Much of this site on 7,8-dihydroneopterin aldolase from Chloroflexota is charged or polar, yet a phenylalanine and a tryptophan lie among its carboxylates and lysines. A binder has to cover those rings while leaving the polar groups around them either solvated or paired. The candidate here is a helical minibinder of 63 residues. All structures and outcomes below are model predictions, not experimental results.

Target sequence: MNKYDQIFIEDLKCYAKIGIFDWERETKQPLIINITLDIKKFDYISDDINDTVNYKSLSHKINELIEDSEYQLIETLGVEIAKLCLKEKKVINASIKIDKPGALKLSKNVGVIISRSKNEN

Starting binder: SRREVKEQINELFGELRKFLDPEELELVWQAAKGGKEDFDKFRERAIAYLRQNGYLAAARAVQ

Predicted structure:
Amino acid sequence: MNKYDQIFIEDLKCYAKIGIFDWERETKQPLIINITLDIKKFDYISDDINDTVNYKSLSHKINELIEDSEYQLIETLGVEIAKLCLKEKKVINASIKIDKPGALKLSKNVGVIISRSKNEN
Amino acid sequence: SRREVKEQINELFGELRKFLDPEELELVWQAAKGGKEDFDKFRERAIAYLRQNGYLAAARAVQ
């Protein structure tokens, strides 16, 4: 049985300085972000926006985080995005997938999936 | 403006990534960076490097 309902943000396209090479420190590269948020089940009888996560506001915060960032590792960026998602009171778990398309000449795609939990010790 | 030059450099490297890996792009960057305040100079240096080192398809794509 699935313990949580889920909210997702699919194929969020952002641009960031990411990587270790000097050209990567000086240019922005496209990233594709996929986010899945586990939220506590709720009945939604009141039809009230305060009973859920404002994913539009969250998407803007995530885009600002990415476009202002200069991390070397996409793993680090993924952890920071997860932290931002977990600040939402209703979010229990966050799964962040970051794709760096075109980063490897011999492959179509490379990326990470970072999973973090609010209740994790 | 400097924002326009940065955007033009981003576009140039976006095209070059189709031909070059990150290590090769670093060498292009090192050859061209002296002109990074003037896109025409940056582009000219990048193309010169590409031609001198046998990256002729990449040079044609961005000339």

At the start, binder helix 1 presents Asn10, Phe13 and Arg17 to target Trp23 and the stretch from Thr27 to Pro30. Helix 2 sets Pro22, Glu26 and Trp29 against target Phe21, Asp22 and Trp23. Each mutant is made from the best design so far, called the baseline, and compared with it.

## Mutant 1: K36L

Predicted affinity following K36L is about level with the baseline. Binder Lys36 sits in a loop and only grazes target Glu26, and leucine finds no lasting partner there. So marginal a contact seems to contribute little, despite the opposite charges. Lys36 stays.

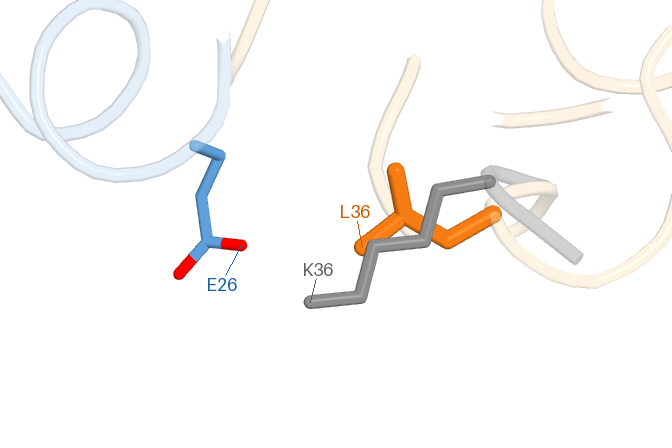
K36L beside target Glu26, with the old side chain gray, the new one orange and the target residue blue. Each close-up shows one of several predicted models, with close polar atoms joined by dashes; a bond that most other predictions lack is treated as absent in the text.

## Mutant 2: R17Y and E26K

Introduced together, R17Y and E26K severely impair predicted binding. In the baseline, binder Arg17 rests on target Trp23 and Pro30 and hydrogen-bonds to Gln29. Binder Glu26 hydrogen-bonds to the backbone of target Asp22 and Trp23. The mutant cannot be placed reliably. Lysine cannot accept hydrogen bonds as a carboxylate does, which may matter, but either change could be responsible. Neither is kept.

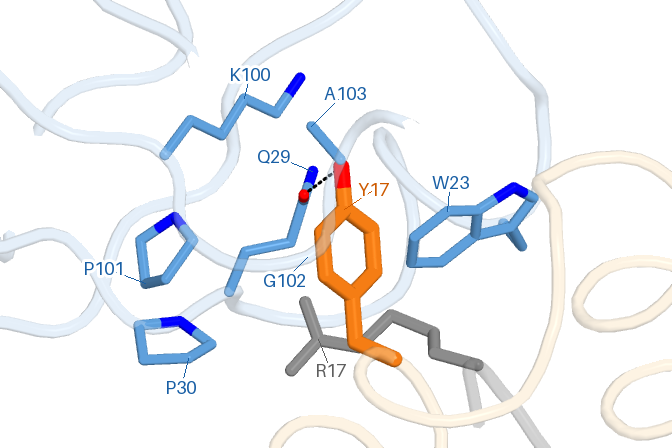
R17Y with target Trp23, Gln29, Pro30 and Lys100 through Ala103.

## Mutant 3: E24D

Were the binder to take on E24D, the expected result would be essentially unchanged binding. Glu24, on binder helix 2, forms a salt bridge with target Lys105 that the shorter aspartate does not sustain. That ion pair is probably worth little, as is common where water competes for both charges. The baseline stands.

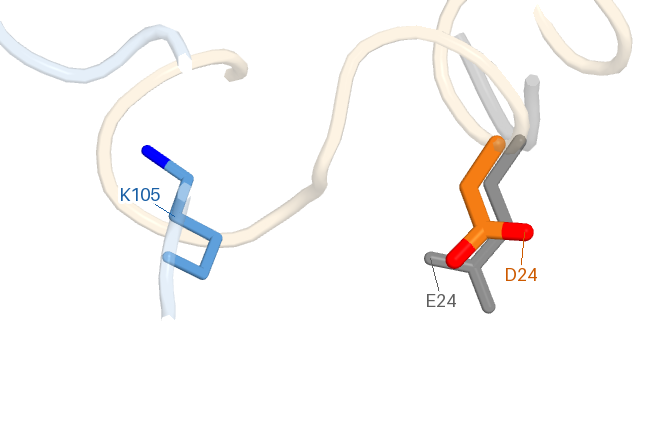
E24D with target Lys105.

## Mutant 4: S1N and P22F

S1N and P22F leave the design a stronger predicted binder. Binder residue 1 has no steady target contact in either form. On helix 2, Pro22 touches target Phe21 and makes a backbone hydrogen bond to Trp23. Phe22 preserves both and extends the packing to target Trp23, Glu24, Gln29, Gly102 and Ala103. A ring spanning these separate segments is a plausible explanation, though the changes are not tested apart. Binder Lys6 also comes close to the like-charged target Lys17. Both changes enter the baseline.

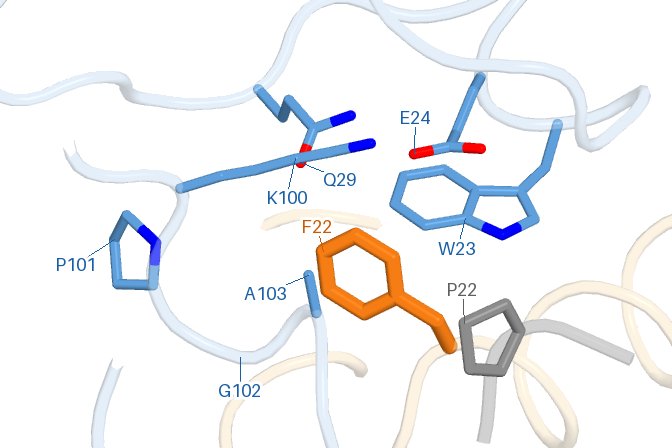
P22F among target Trp23, Glu24, Gln29 and Lys100 through Ala103.

## Mutant 5: N10T and R17M

Per the model, binding after N10T and R17M moves downward. Binder Asn10 touches target Thr27 and hydrogen-bonds to the Lys28 backbone, whereas threonine merely leans on Lys28. Binder Arg17, which in this baseline contacts target Pro30 and bonds to the Pro101 backbone, gives way to a methionine against Trp23. Binder Ile9 gains contact with target Thr27, but the new packing apparently does not repay the lost hydrogen bonds. Both changes are dropped.

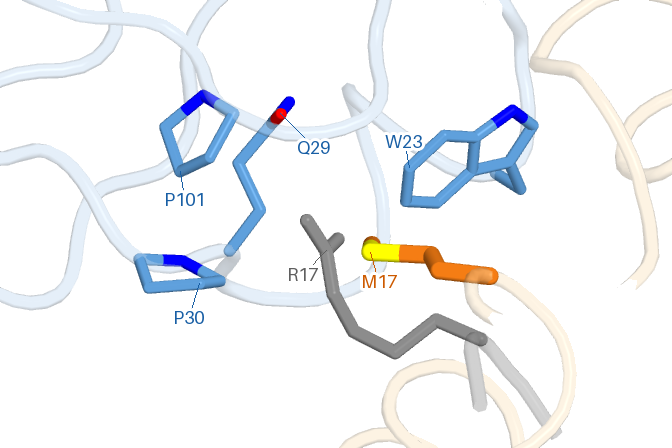
R17M with target Trp23, Gln29, Pro30 and Pro101.

## Mutant 6: R17F and E26L

For modelled binding, R17F with E26L is very harmful. No dependable complex emerges, so only the old contacts offer a clue. Binder Arg17 and Glu26 both hydrogen-bond to the target backbone, which the side chains of phenylalanine and leucine cannot do. The pair may therefore remove an anchor from each helix, and it is set aside.

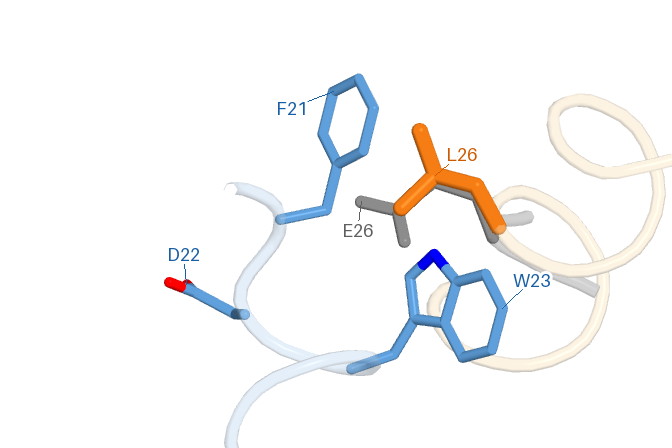
E26L with target Phe21, Asp22 and Trp23.

## Mutant 7: I9F and F22L

Computed affinity following I9F and F22L decreases. Binder position 9 only brushes target Thr27 with either residue. Leu22 retains target Phe21, Trp23 and Ala103 but gives up Glu24, Gln29 and Gly102. Nearby, binder Phe13 takes over from Asn10 at target Thr27, binder Arg17 meets target Gln29, and binder Trp29 leaves target Asp22. The smaller footprint at 22 may explain the decline, though I9F could contribute. Neither change is retained.

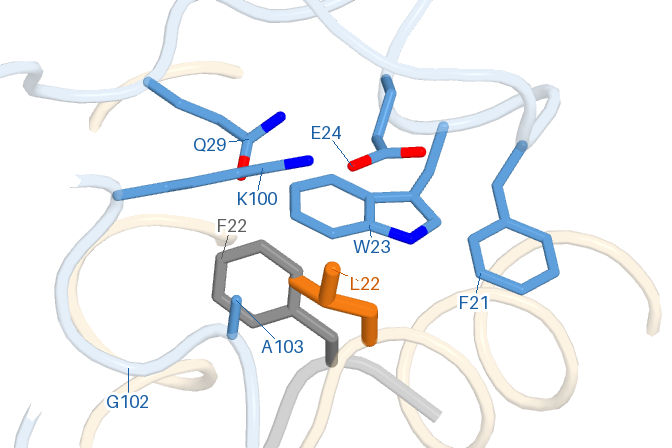
F22L with target Phe21, Trp23, Glu24, Gln29, Gly102 and Ala103.

## Mutant 8: F13Y and E26L

When introduced into this binder, F13Y and E26L greatly impair predicted binding. Binder Phe13 normally lies against target Trp23, whose backbone binder Glu26 engages. The mutant's placement is too uncertain to show how the added hydroxyl fares. E26L is shared with mutant 6, which casts suspicion on the missing carboxylate without isolating it. The baseline is unchanged.

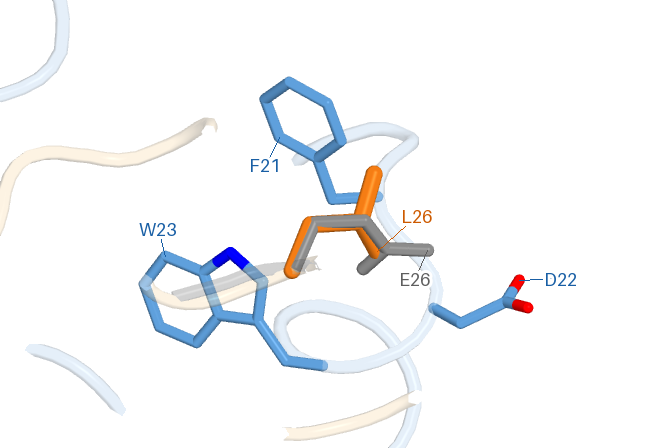
E26L laid onto the earlier design's pose, with target Phe21, Asp22 and Trp23.

## Mutant 9: R17V and E23V

Were the binder to adopt R17V and E23V, the predicted result would be a large loss of binding. Binder Arg17 reaches target Pro30 and Pro101, and binder Glu23 rests against target Phe21. The mutant has no trustworthy bound arrangement. Valine is short and branches near the backbone, so lost reach and less stable helices are both possible causes. Neither valine is carried forward.

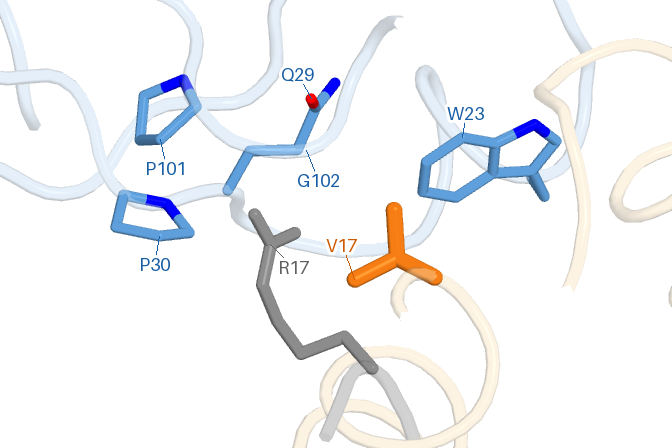
R17V with target Trp23, Gln29, Pro30, Pro101 and Gly102.

## Mutant 10: K6R and F13L

K6R and F13L leave a weaker binder in the model. Binder Arg6 no longer sits near target Lys17. Leu13 still meets target Trp23 and adds Thr27, which binder Trp29 now touches too. These contacts do not account for the loss, although leucine may be a poorer partner for the indole ring than phenylalanine is. Both changes are discarded.

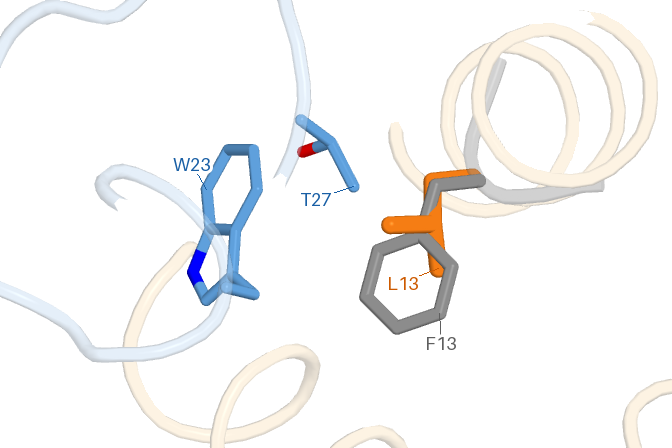
F13L with target Trp23 and Thr27.

## Mutant 11: F13M and E23Y

Modelled binding after F13M and E23Y moves downward. Binder Met13 keeps contact with target Trp23, and Tyr23 with target Phe21. Binder Arg17 and Trp29 gain target Trp23 and Thr27 respectively, and binder Lys6 moves clear of target Lys17. Again the contacts give no explanation. As in mutant 10, the ring at 13 is gone, a tentative hint that it matters. The baseline holds.

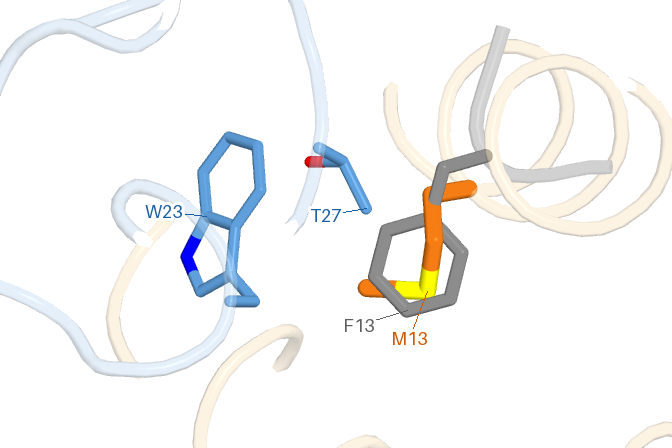
F13M with target Trp23 and Thr27.

## Mutant 12: F22M

For predicted binding, F22M is very harmful. Binder Met22 keeps the backbone hydrogen bond and still touches target Phe21, Trp23, Glu24 and Ala103, but loses Gln29 and Gly102. Binder Lys6 also shifts away from target Lys17. This single change isolates position 22, and suggests that a flexible chain cannot fill the space as a broad, rigid ring does. Phe22 stays.

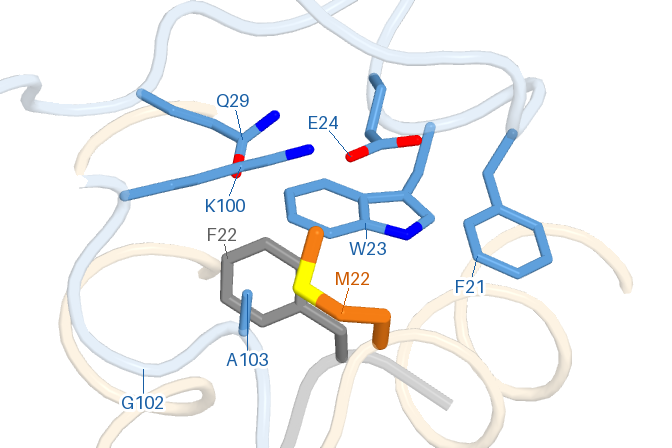
F22M with target Phe21, Trp23, Glu24, Gln29, Gly102 and Ala103.

## Mutant 13: F22L and E26Q

Expected affinity following F22L and E26Q decreases sharply. Binder Leu22 again misses target Glu24, Gln29 and Gly102. Gln26 keeps the bonds to the target backbone and replaces a like-charge approach to target Asp22 with a hydrogen bond, though it stops packing against Trp23. That seemingly favorable exchange brings no rescue. The drop exceeds that of mutant 7, so a charged acceptor may be better at 26, but the comparison is imperfect. Neither change is kept.

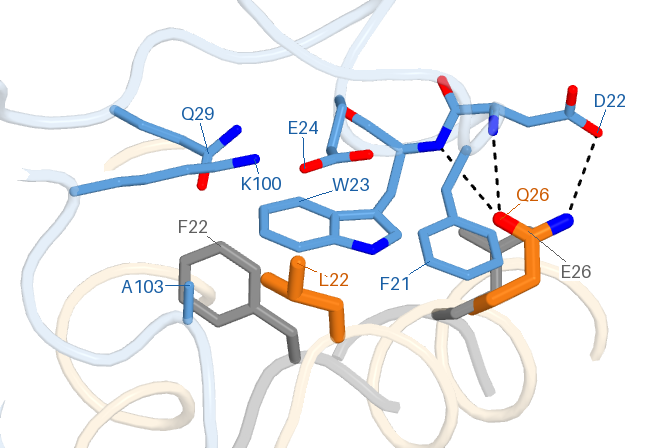
F22L and E26Q with target Phe21 through Glu24, Gln29, Lys100 and Ala103.

## Mutant 14: I9A and E26W

Introduced together, I9A and E26W impair computed binding. The binder also docks differently. Its Trp26 lies against target Pro30, Leu31, Ile32 and Asp99 through Pro101, while Ala9 only skims target Trp23 and Thr27. The bonds from position 26 to the target backbone are gone, and the alternative packing appears not to compensate. The baseline remains.

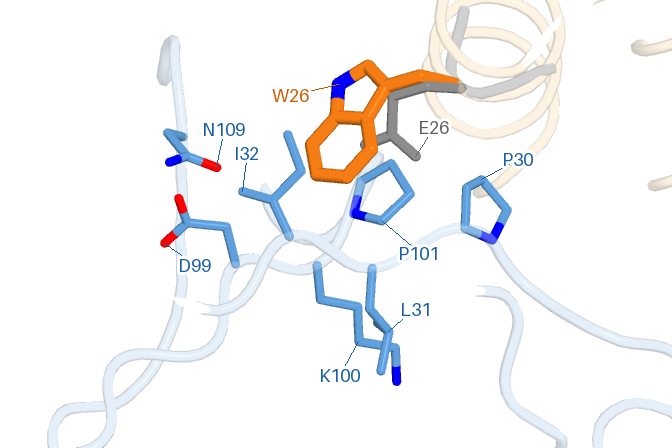
E26W with the old binder laid onto the new pose, showing target Pro30 through Ile32, Asp99 through Pro101 and Asn109.

## Mutant 15: K6E

Were the binder to take on K6E, the predicted result would be improved binding. Lys6, on binder helix 1, lies near target Lys17, whereas Glu6 makes no persistent contact. With no new salt bridge, the gain probably reflects relief of repulsion or a better long-range charge match. Arg6 in mutant 10 also avoids that lysine, but stays positive and comes with another change. K6E joins the baseline.

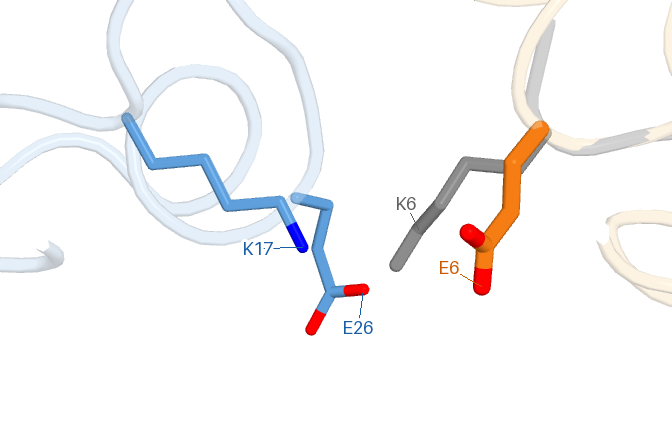
K6E with target Lys17 and Glu26.

## Mutant 16: F22V and E26Y

Per the model, binding after F22V and E26Y moves steeply downward. No reliable binding mode is found. Valine is presumably too small to reproduce the packing of binder Phe22, and tyrosine is unlikely to meet the backbone of target Asp22 and Trp23 as glutamate does. Their effects cannot be separated, and both are dropped.

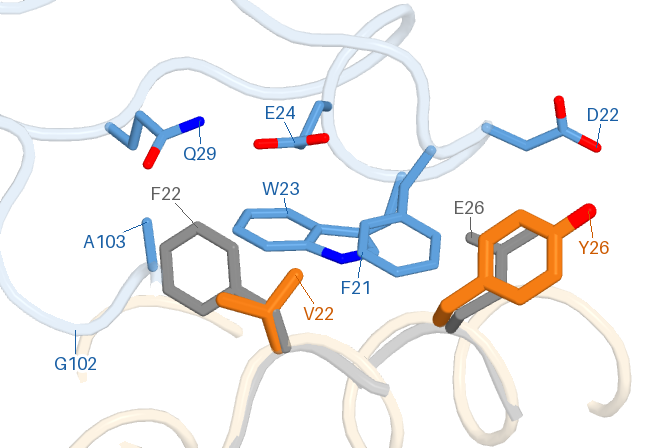
F22V and E26Y laid onto the earlier design's pose, with target Phe21 through Glu24, Gln29, Gly102 and Ala103.

## Mutant 17: R17N and W29L

For computed binding, R17N with W29L is severely harmful. Trp29, on binder helix 2, covers target Asp22, Trp23 and Glu26, while binder Arg17 extends to the target Pro101 backbone. Both replacements are smaller and may fall short of these partners, but the predicted complex is too uncertain to tell. The baseline is retained.

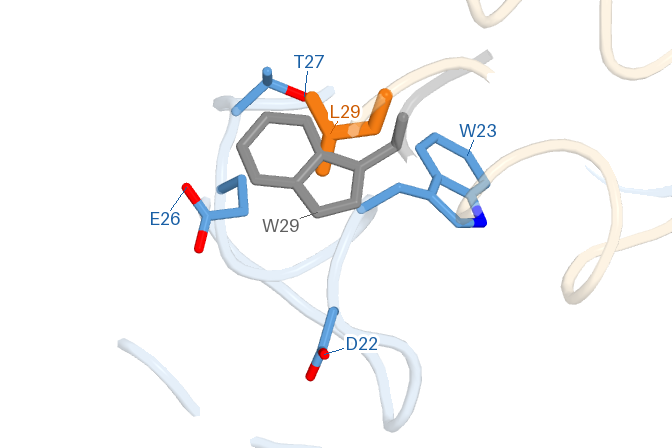
W29L with target Asp22, Trp23, Glu26 and Thr27.

## Mutant 18: D21T and L56E

D21T and L56E leave the design a stronger predicted binder. In the loop before helix 2, binder Thr21 stays against target Lys105 but lacks the salt bridge of Asp21. Position 56, on helix 4, has no stable target contact before or after. Binder Arg17 gains a hydrogen bond to target Gln29, which may help, but the local contacts do not explain the improvement and neither change can be credited alone. Both are carried forward.

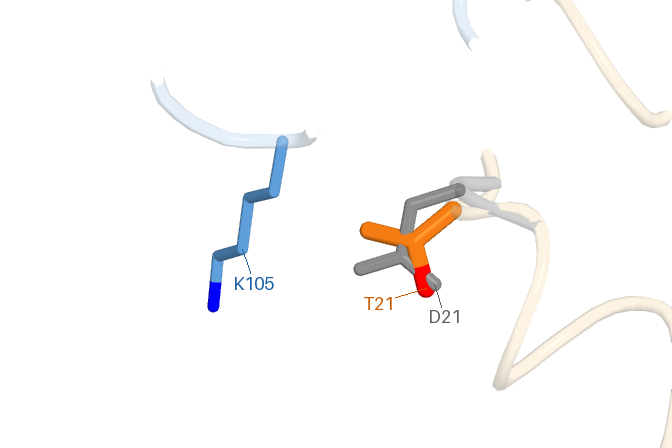
D21T with target Lys105.

## Mutant 19: T21W

Predicted affinity following T21W decreases greatly. Binder Trp21 lies against target Lys105 just as threonine does, so the contacts leave the loss unexplained. One possibility is that a bulky indole disturbs the loop that positions neighbouring Phe22, whereas the compact aspartate and threonine fit. Thr21 stays.

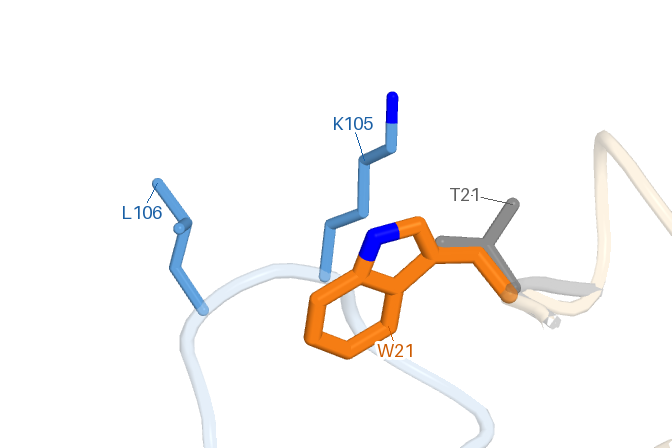
T21W with target Lys105 and Leu106.

## The resulting design

The best design is mutant 18, which carries S1N, K6E, D21T, P22F and L56E. It is predicted to bind far better than the start, and its interface is modelled with confidence.

Final binder: NRREVEEQINELFGELRKFLTFEELELVWQAAKGGKEDFDKFRERAIAYLRQNGYEAAARAVQ

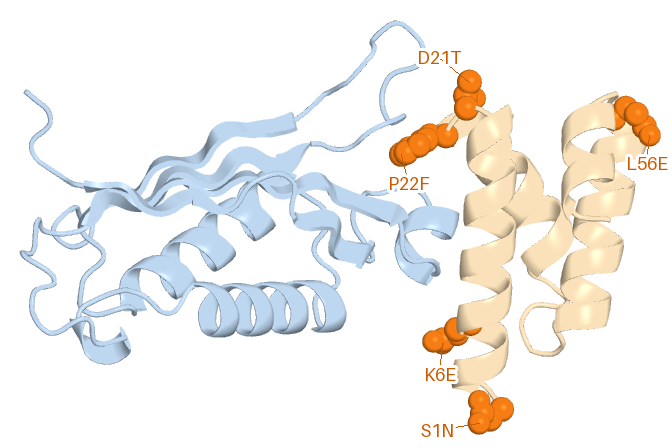
The whole final complex, with the target pale blue, the binder pale orange and side chains that differ from the start as orange spheres.

## What this target wants

The predictions favor a binder that surrounds target Trp23 and hydrogen-bonds to the nearby backbone. The clearest preference is phenylalanine at binder position 22, reaching from target Phe21 and Trp23 to Gln29, Gly102 and Ala103. Binder Phe13, Leu25 and Trp29 complete the nonpolar cover, although support for rings at 13 and 29 comes only from paired changes, and Leu25 is untested.

The favored polar anchors are binder Glu26 for the backbone of target Asp22 and Trp23, the long donor Arg17 for target Gln29 and the Pro101 backbone, and Asn10 for the target Lys28 backbone. Every mutant altering one of them fares worse, though always alongside another change.

At the rim, the predictions favor glutamate over lysine at binder position 6 and a compact residue at 21, while salt bridges to target Lys105 appear dispensable. They argue against aliphatic substitutes at 22, tryptophan at 21, and trading hydrogen bonds to the target backbone for extra hydrophobic contact.